# Side-chain substitutions in a minibinder against ribonuclease Th1

The target was guanyl-specific ribonuclease Th1, a fungal enzyme that cuts RNA after guanosine.

Target sequence: DTATCGKVFYSASAVSAASNAACNYVRAGSTAGGSTYPHVYNNYEGFRFKGLSKPFYEFPILSSGKTYTGGSPGADRVVINGQCSIAGIITHTGASGNAFVACGGT

The site consisted mostly of loops, comprising target T31, G34 through N42, Y44, E45, P73 and N98 through F100, with Y57 and E58 on a strand. The binder had 94 residues.

Starting binder sequence: MLSKEEFKKLFEELVEYSKKLGEAYKNKKEEEGKEYEKKIKEILKKFEGSPFKKPVKRIIKFLKEGGHFQDLPAVFEQFKLEKEFEKLLKKLDQ

Predicted starting complex, target first:
């Protein structure tokens, strides 16, 4: 329910808030502000999202604790599926290029 | 100056390279994937300042926001970019 991405800690409520926002956008067929988030995440990194079916969507989770509504997405993402189940928390922090690694506690 | 037909071909290559890039990374062929990333970047530059920039702007924004190259096929699908490009082709026939 919590996650640590690099040195950034996310409470269970922060993860829930981000995942719920992502779910609302996915179900509405829309994105946050003028951004491209949420969008489909194909999981070519091969993270284990056991028991959850595609499609997966990535959506920013912000260190400020505020729900992402557009602008800079930062490095950290919540991943949900089409049924709005939380699949994981991933980050560019500690990864090369624009690749992802799993956040700690996930 | 590139022709309408040349931009059509470049857009088709962009779609194809995006799919091949995804397959390369899925099959753990990292160097092949990075080569397709380079080809995609080169194509995107050719659209700058062209009448076809609109559907390509979404791709550029996605990448600028830290979007994952291997997710480009999903960007094409989600934002209907091929249909948007077809609309632009029809306008230029006028």
């Amino acid at each position: 329910d919590t996650a640590t991405c690099g040195k950034v800690f996310y409470s269970a409520s922060a993860v829930s808030a981000a995942s719920n926002a992502a779910c609302n956008y996915v179900r509405a067929g829309s994105t946050a502000g003028g951004s491209t988030y949420p969008h489909v995440y194909n999981n070519y990194e091969g993270f284990r999202f056991k028991g959850l079916s595609k499609p997966f969507y990535e959506f920013p989770i912000l260190s400020s604790g505020k729900t992402y509504t557009g602008g800079s997405p930062g490095a950290d993402r919540v991943v949900i599926n089409g049924q709005c189940s939380i699949a994981g928390i991933i980050t560019h922090t500690g990864a090369s290029g624009n690749a992802f690694v799993a956040c700690g506690g996930t | 100056m590139l022709s309408k037909e040349e931009f059509k071909k470049l857009f088709e290559e962009l779609v194809e390279y995006s799919k091949k890039l995804g397959e390369a990374y899925k099959n753990k062929k990292e160097e092949e994937g990075k080569e397709y990333e380079k080809k995609i970047k080169e194509i995107l530059k050719k659209f700058e300042g062209s009448p076809f920039k609109k559907p390509v702007k979404r791709i550029i924004k996605f990448l600028k926001e830290g979007g994952h190259f291997q997710d480009l096929p999903a960007v094409f699908e989600q934002f209907k970019l091929e249909k948007e490009f077809e609309k632009l082709l029809k306008k230029l026939d006028q």

Nothing here was measured; every structure and every effect on binding is a prediction.

## Q70→L/A74→L

The first candidate, Q70→L/A74→L, was predicted to bind more loosely than the starting design. In binder helix 4, Q70 had rested against target Y44 and A74 against target V40. The variant could not be placed reliably. Leucine may have been too bulky at 74 or too nonpolar at 70, but the pair did not separate these possibilities.

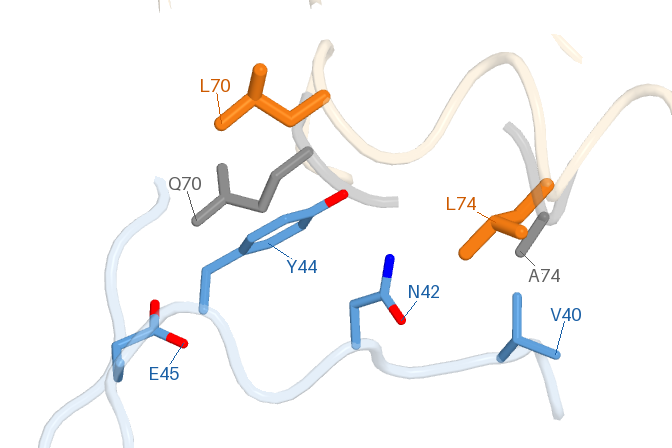
Q70→L/A74→L near target V40, N42, Y44 and E45, with old side chains gray, new ones orange and target residues blue. Here and below, any dashes link polar atoms that lie close in one sampled model; the text counts only contacts that most of the models share.

## E65→D

Built from the running best, the E65→D variant was computed to be neither a stronger nor a weaker binder, and was not kept. E65, in binder helix 3, had touched target S35 and Y37 and hydrogen-bonded to target T36 and Y37. The shorter aspartate met only target P73. The contacts did not explain why losing those bonds cost so little.

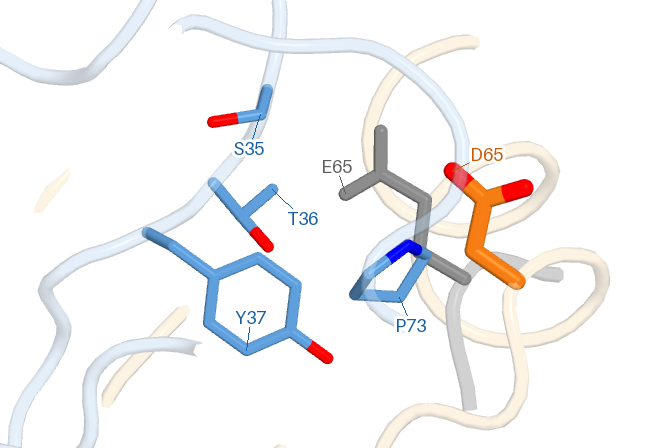
E65→D beside target S35, T36, Y37 and P73.

## Q70→E/D71→I

For Q70→E/D71→I, the predicted strength of binding shrank. Binder Q70 had touched target Y44, while D71, also in helix 4, had lain against target Y41 and hydrogen-bonded to the side chain and backbone of target N42. No dependable pose emerged. Isoleucine removed a negative charge near target E58, but its side chain cannot hydrogen-bond, which may have mattered more.

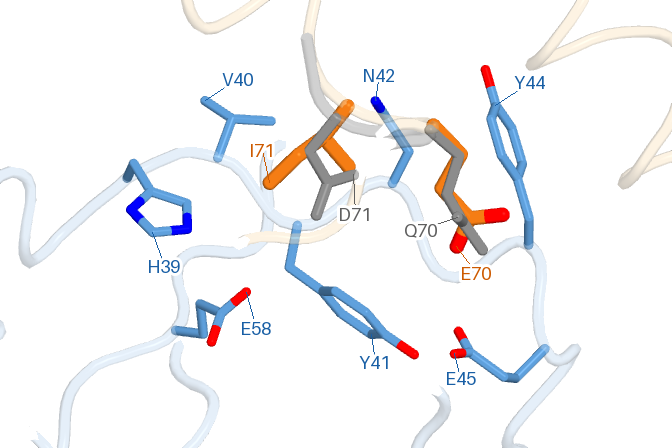
Q70→E/D71→I laid onto the earlier design's pose, near target Y41, N42, Y44, E45 and E58.

## H68→D

With H68→D, modelled binding deteriorated versus the running best. H68, in the binder loop between helices 3 and 4, had nestled among target Y41, N98 and F100, hydrogen-bonding to target E45 and the N98 backbone. The variant's placement was uncertain. Aspartate probably suited this spot poorly because it replaced a hydrogen-bond donor with an acid facing another acid.

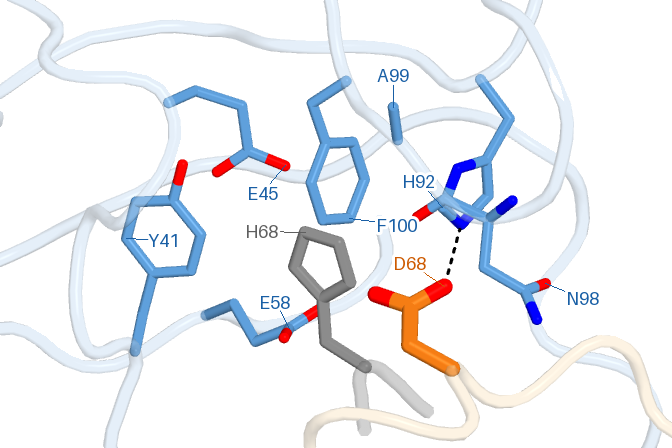
H68→D among target Y41, E45, N98 and F100.

## K26→L

In the K26→L variant, predicted recognition of the target was about equal to that of the running best. K26, in binder helix 1, had leaned on target Y44. Leucine could plausibly do likewise, but the pose was too uncertain to tell, and the lysine stayed.

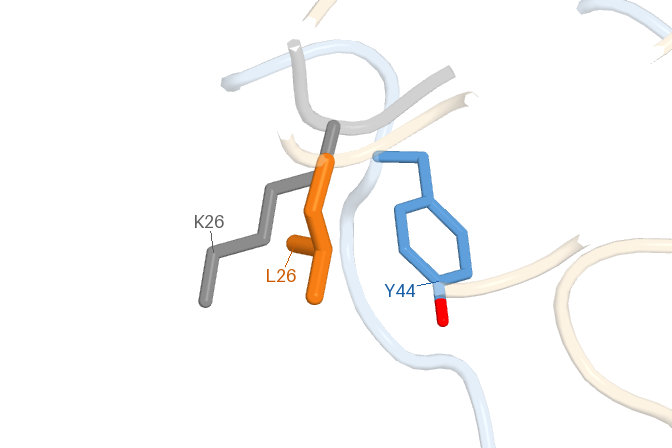
K26→L next to target Y44.

## E65→Q/D71→Q

Next came E65→Q/D71→Q, a looser binder than the running best in the prediction. Both binder acids had made hydrogen bonds, E65 to target T36 and D71 to target N42. With glutamines, the complex had no trustworthy arrangement. Neutral amides may have been weaker acceptors, or the extra length at 71 may have misfit; neither substitution was isolated.

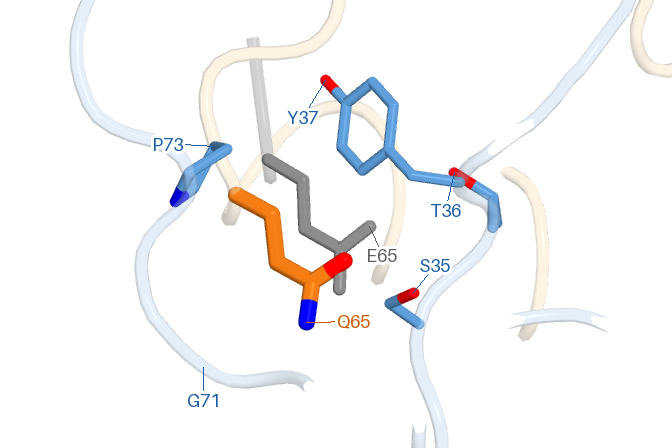
E65→Q, one substitution of the pair, near target S35, T36, Y37 and P73.

## Q70→D/V75→K

The Q70→D/V75→K variant, made from the running best, was predicted to be the weaker binder. Binder Q70 had contacted target Y44, whereas V75 in helix 4 had no persistent partner on the target. The new docking was unresolved. Aspartate may have been too short to reach the ring, or lysine may have disturbed the binder itself.

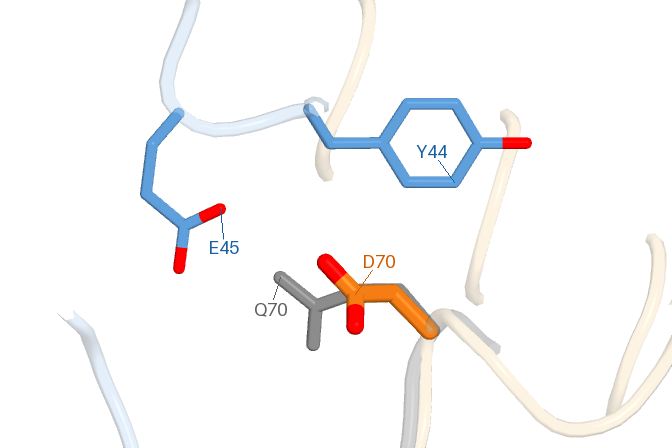
Q70→D, with the variant laid onto the earlier design's pose, beside target Y44 and E45.

## R58→A

For R58→A, the computed strength of binding persisted, and the substitution was not adopted. R58, in binder helix 3, had only grazed target S35 and T36. The variant's pose was doubtful, but the outcome was consistent with the arginine contributing little.

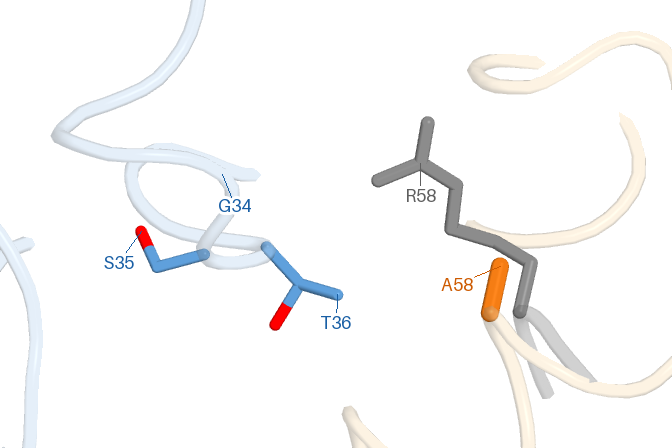
R58→A near target G34, S35 and T36.

## H68→K

With H68→K, predicted binding improved greatly, and this candidate became the running best. Where the binder's histidine had hydrogen-bonded to target E45, lysine formed a salt bridge. It kept the hydrogen bond to the target N98 backbone and the contact with target F100, and the backbone of binder G66 gained a hydrogen bond to target N98. A full positive charge on a flexible chain appeared to suit this acid flanked by aromatic rings.

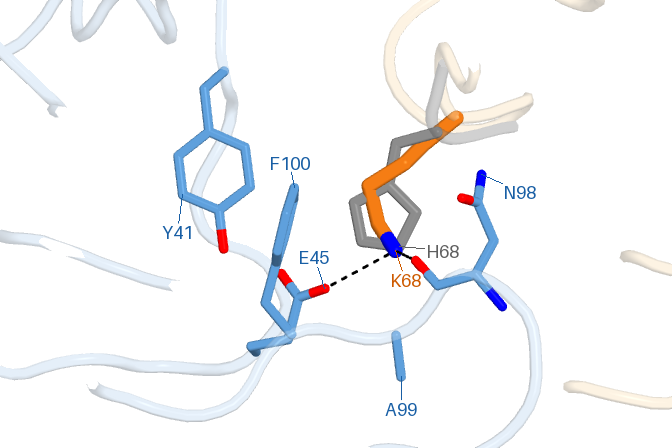
H68→K among target Y41, E45, N98 and F100.

## E65→F/Q78→M

In the E65→F/Q78→M variant, modelled recognition of the target was far poorer than in the running best. Binder E65 had hydrogen-bonded to target T36, and Q78 in helix 4 to the backbone of target P38 and V40. No credible pose was found. Two hydrophobic side chains probably left these polar groups without partners, though each one's share was unknown.

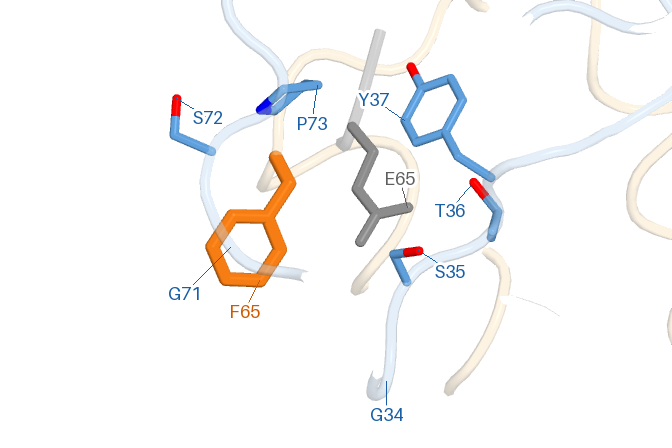
E65→F, one substitution of the pair, near target S35, T36, Y37 and P73.

## Q70→E/P73→A

The candidate Q70→E/P73→A was predicted to be a tighter binder and became the running best. Binder E70 kept the glutamine's contact with target Y44, despite bringing a negative charge near target E45. Binder position 73 made no steady contact as proline or alanine. Elsewhere, binder K28 gained a hydrogen bond to the target Y44 backbone, and binder K61 met target T36.

Removing a proline may have relaxed helix 4, but neither substitution could be credited alone. That E70 was tolerated here cast suspicion on isoleucine in the earlier Q70→E/D71→I pair, although the backgrounds differed.

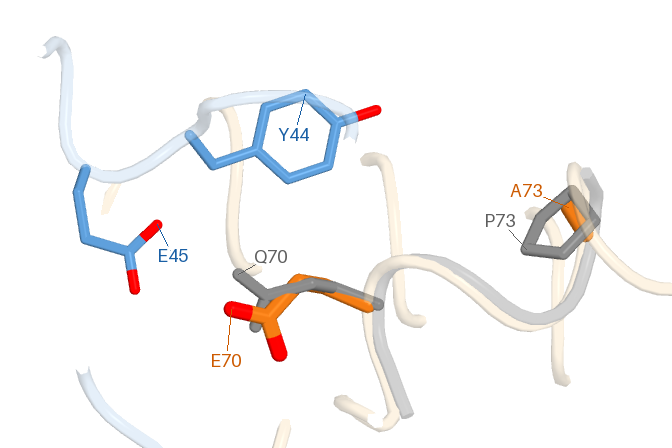
Q70→E/P73→A, with target Y44 and E45 drawn.

## K68→I

Derived from the new running best, the K68→I variant was by far the weaker binder in the prediction. Binder K68 had lain against target Y41 and F100 while bonding to target E45 and the N98 backbone. The isoleucine variant had no well-defined pose. Its side chain could make neither polar interaction, suggesting that hydrophobic contact with the rings was not enough.

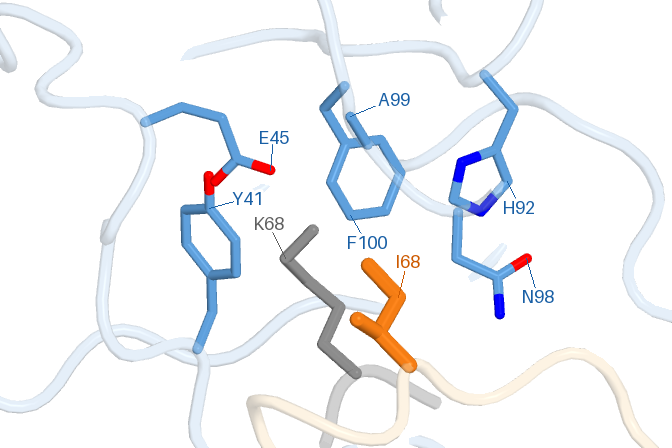
K68→I among target Y41, E45, N98 and F100.

## K68→D

For K68→D, the expected strength of binding shrank sharply. Aspartate still touched target F100, but the salt bridge to target E45 gave way to neighbouring negative charges, and the bond to the target N98 backbone disappeared. Binder G66 switched its hydrogen bond from target N98 to H92, and binder K61 left target T36. As with H68→D, repulsion was the likely cause.

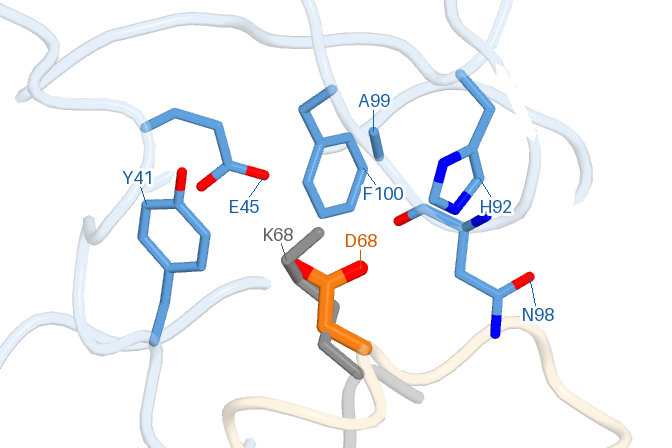
K68→D among target Y41, E45, H92, N98 and F100.

## Q78→I

With Q78→I, computed binding deteriorated greatly versus the running best. Isoleucine kept the glutamine's contact with target H39 and added target T31 and T36, but lost the hydrogen bonds to the backbone of target P38 and V40. The interface shifted: binder Y25 reached target Y44, while binder K28 and K61 lost their contacts. The new nonpolar contacts apparently could not replace an amide anchored to the target backbone.

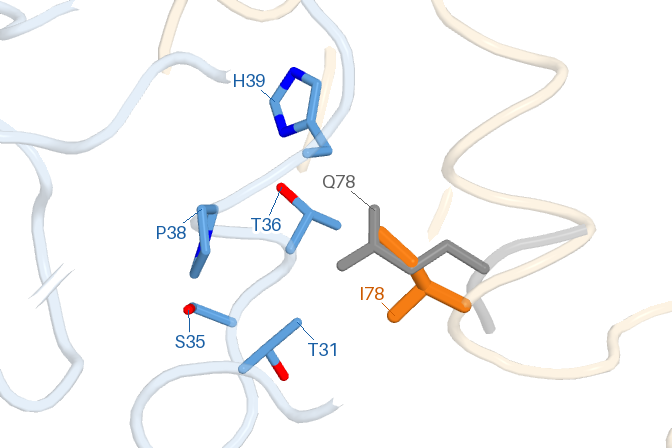
Q78→I, with the old binder laid onto the new pose, near target T31, T36, P38 and H39.

## K68→R

In the K68→R variant, predicted recognition of the target improved, making it the running best. Arginine retained the salt bridge with target E45 and lay against target N98 and F100. The lysine's contact with target Y41 and hydrogen bond to the N98 backbone were gone, so the contacts alone did not explain the gain. The broad, flat guanidinium group may have fitted better between the acid and the F100 ring.

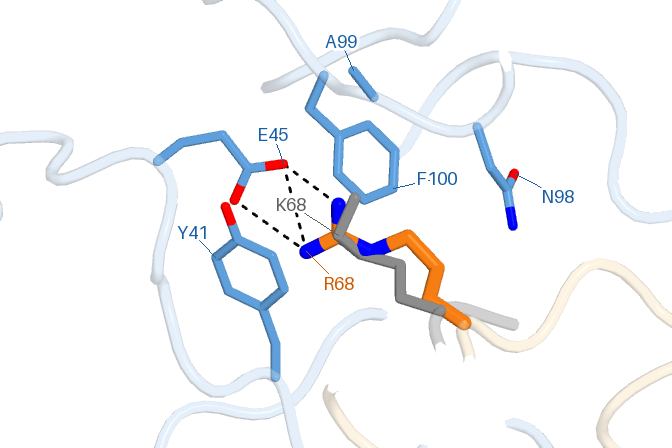
K68→R among target Y41, E45, N98 and F100.

## E70→L

The E70→L candidate was modelled as a much looser binder than the running best. Leucine still touched target Y44 and removed the like charge near target E45, but the position's backbone hydrogen bond to target N42 vanished. So did the links from binder K28, K61 and G66 to the target. Glutamate may have helped hold the surrounding binder residues in place, outweighing any repulsion.

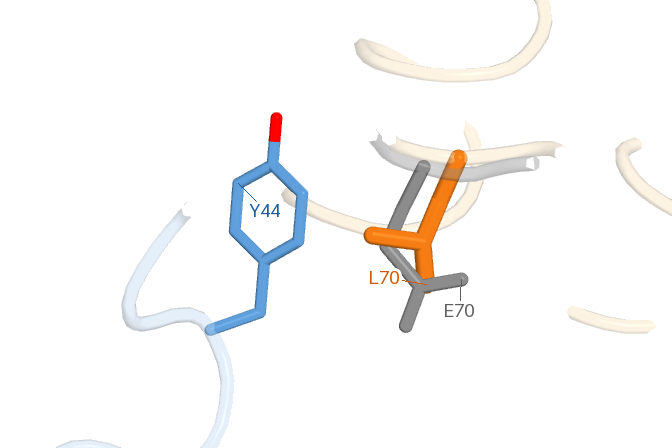
E70→L against target Y44.

## A74→M

Built on the running best, the A74→M variant was predicted to be much the weaker binder. Methionine kept the alanine's contact with target V40 and extended to target N42, while binder G66 lost its hydrogen bond to target N98. The larger side chain may have wedged the surfaces apart, consistent with the earlier pair containing A74→L.

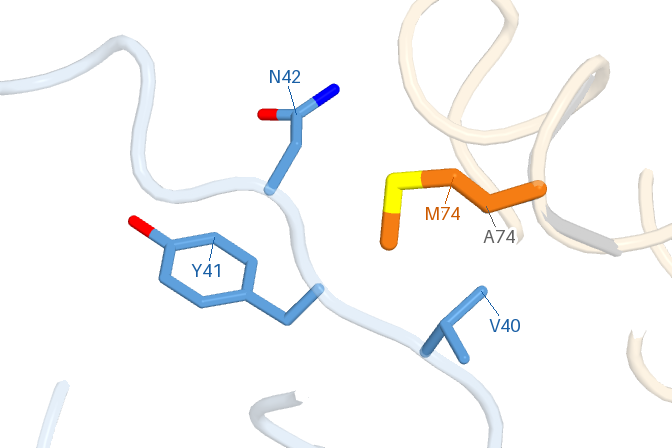
A74→M near target V40, Y41 and N42.

## K61→S/E65→D

For K61→S/E65→D, the predicted strength of binding fell steeply. In binder helix 3, serine lost the lysine's contact with target T36. Aspartate kept only a backbone hydrogen bond to target Y37, giving up the glutamate's hold on target S35 and T36. Binder G66 also parted from target N98. E65→D alone had been neutral in the starting design, so the cost could have come from K61→S, the combination or the changed background.

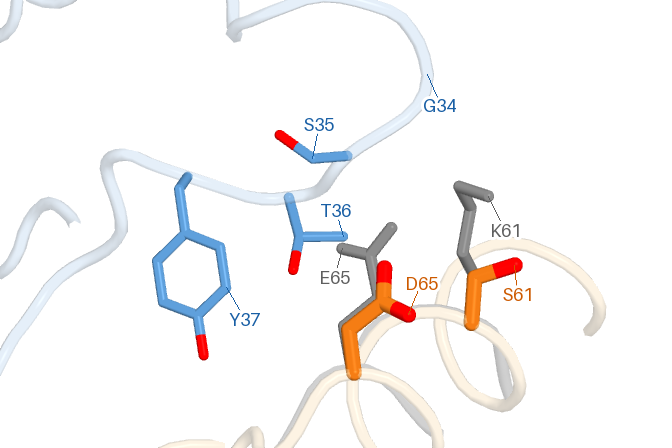
K61→S/E65→D near target G34, S35, T36 and Y37.

## The final design

The overall best carried H68→R/Q70→E/P73→A, reaching arginine by way of lysine. It was predicted to bind far better than the starting design, and its interface was modelled with confidence.

Final binder sequence: MLSKEEFKKLFEELVEYSKKLGEAYKNKKEEEGKEYEKKIKEILKKFEGSPFKKPVKRIIKFLKEGGRFEDLAAVFEQFKLEKEFEKLLKKLDQ

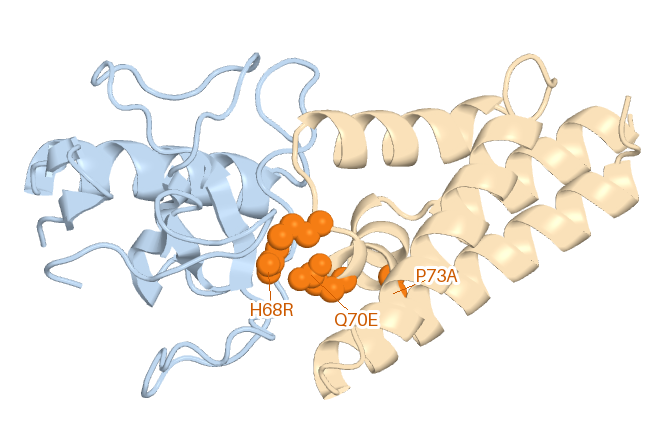
The final complex, with the target pale blue, the binder pale orange and the side chains that differ from the start as orange spheres.

## What this target wants from a binder

The predictions favored a long, positive side chain at binder position 68, with arginine ahead of lysine, paired with target E45 beside F100. Aspartate and isoleucine there were disfavored.

Along binder helix 4, they favored glutamate at 70 against target Y44, introduced together with alanine at 73. They also favored keeping a small alanine at 74 against target V40 and glutamine at 78 to bond with the target backbone. Aspartate at 71, bonded to target N42, looked worth keeping, though it was only replaced in pairs.

In helix 3, binder K61 and E65 held target T36 and were best not shortened together. Binder F62 and F79 also lay against target T36 but were never varied. Binder positions 26 and 58 appeared tolerant of the one substitution tried at each.

Above all, the predictions argued against swapping hydrogen-bonding side chains for hydrophobic ones, adding bulk at 74, or removing the acid at 70 merely because it sat near a like charge.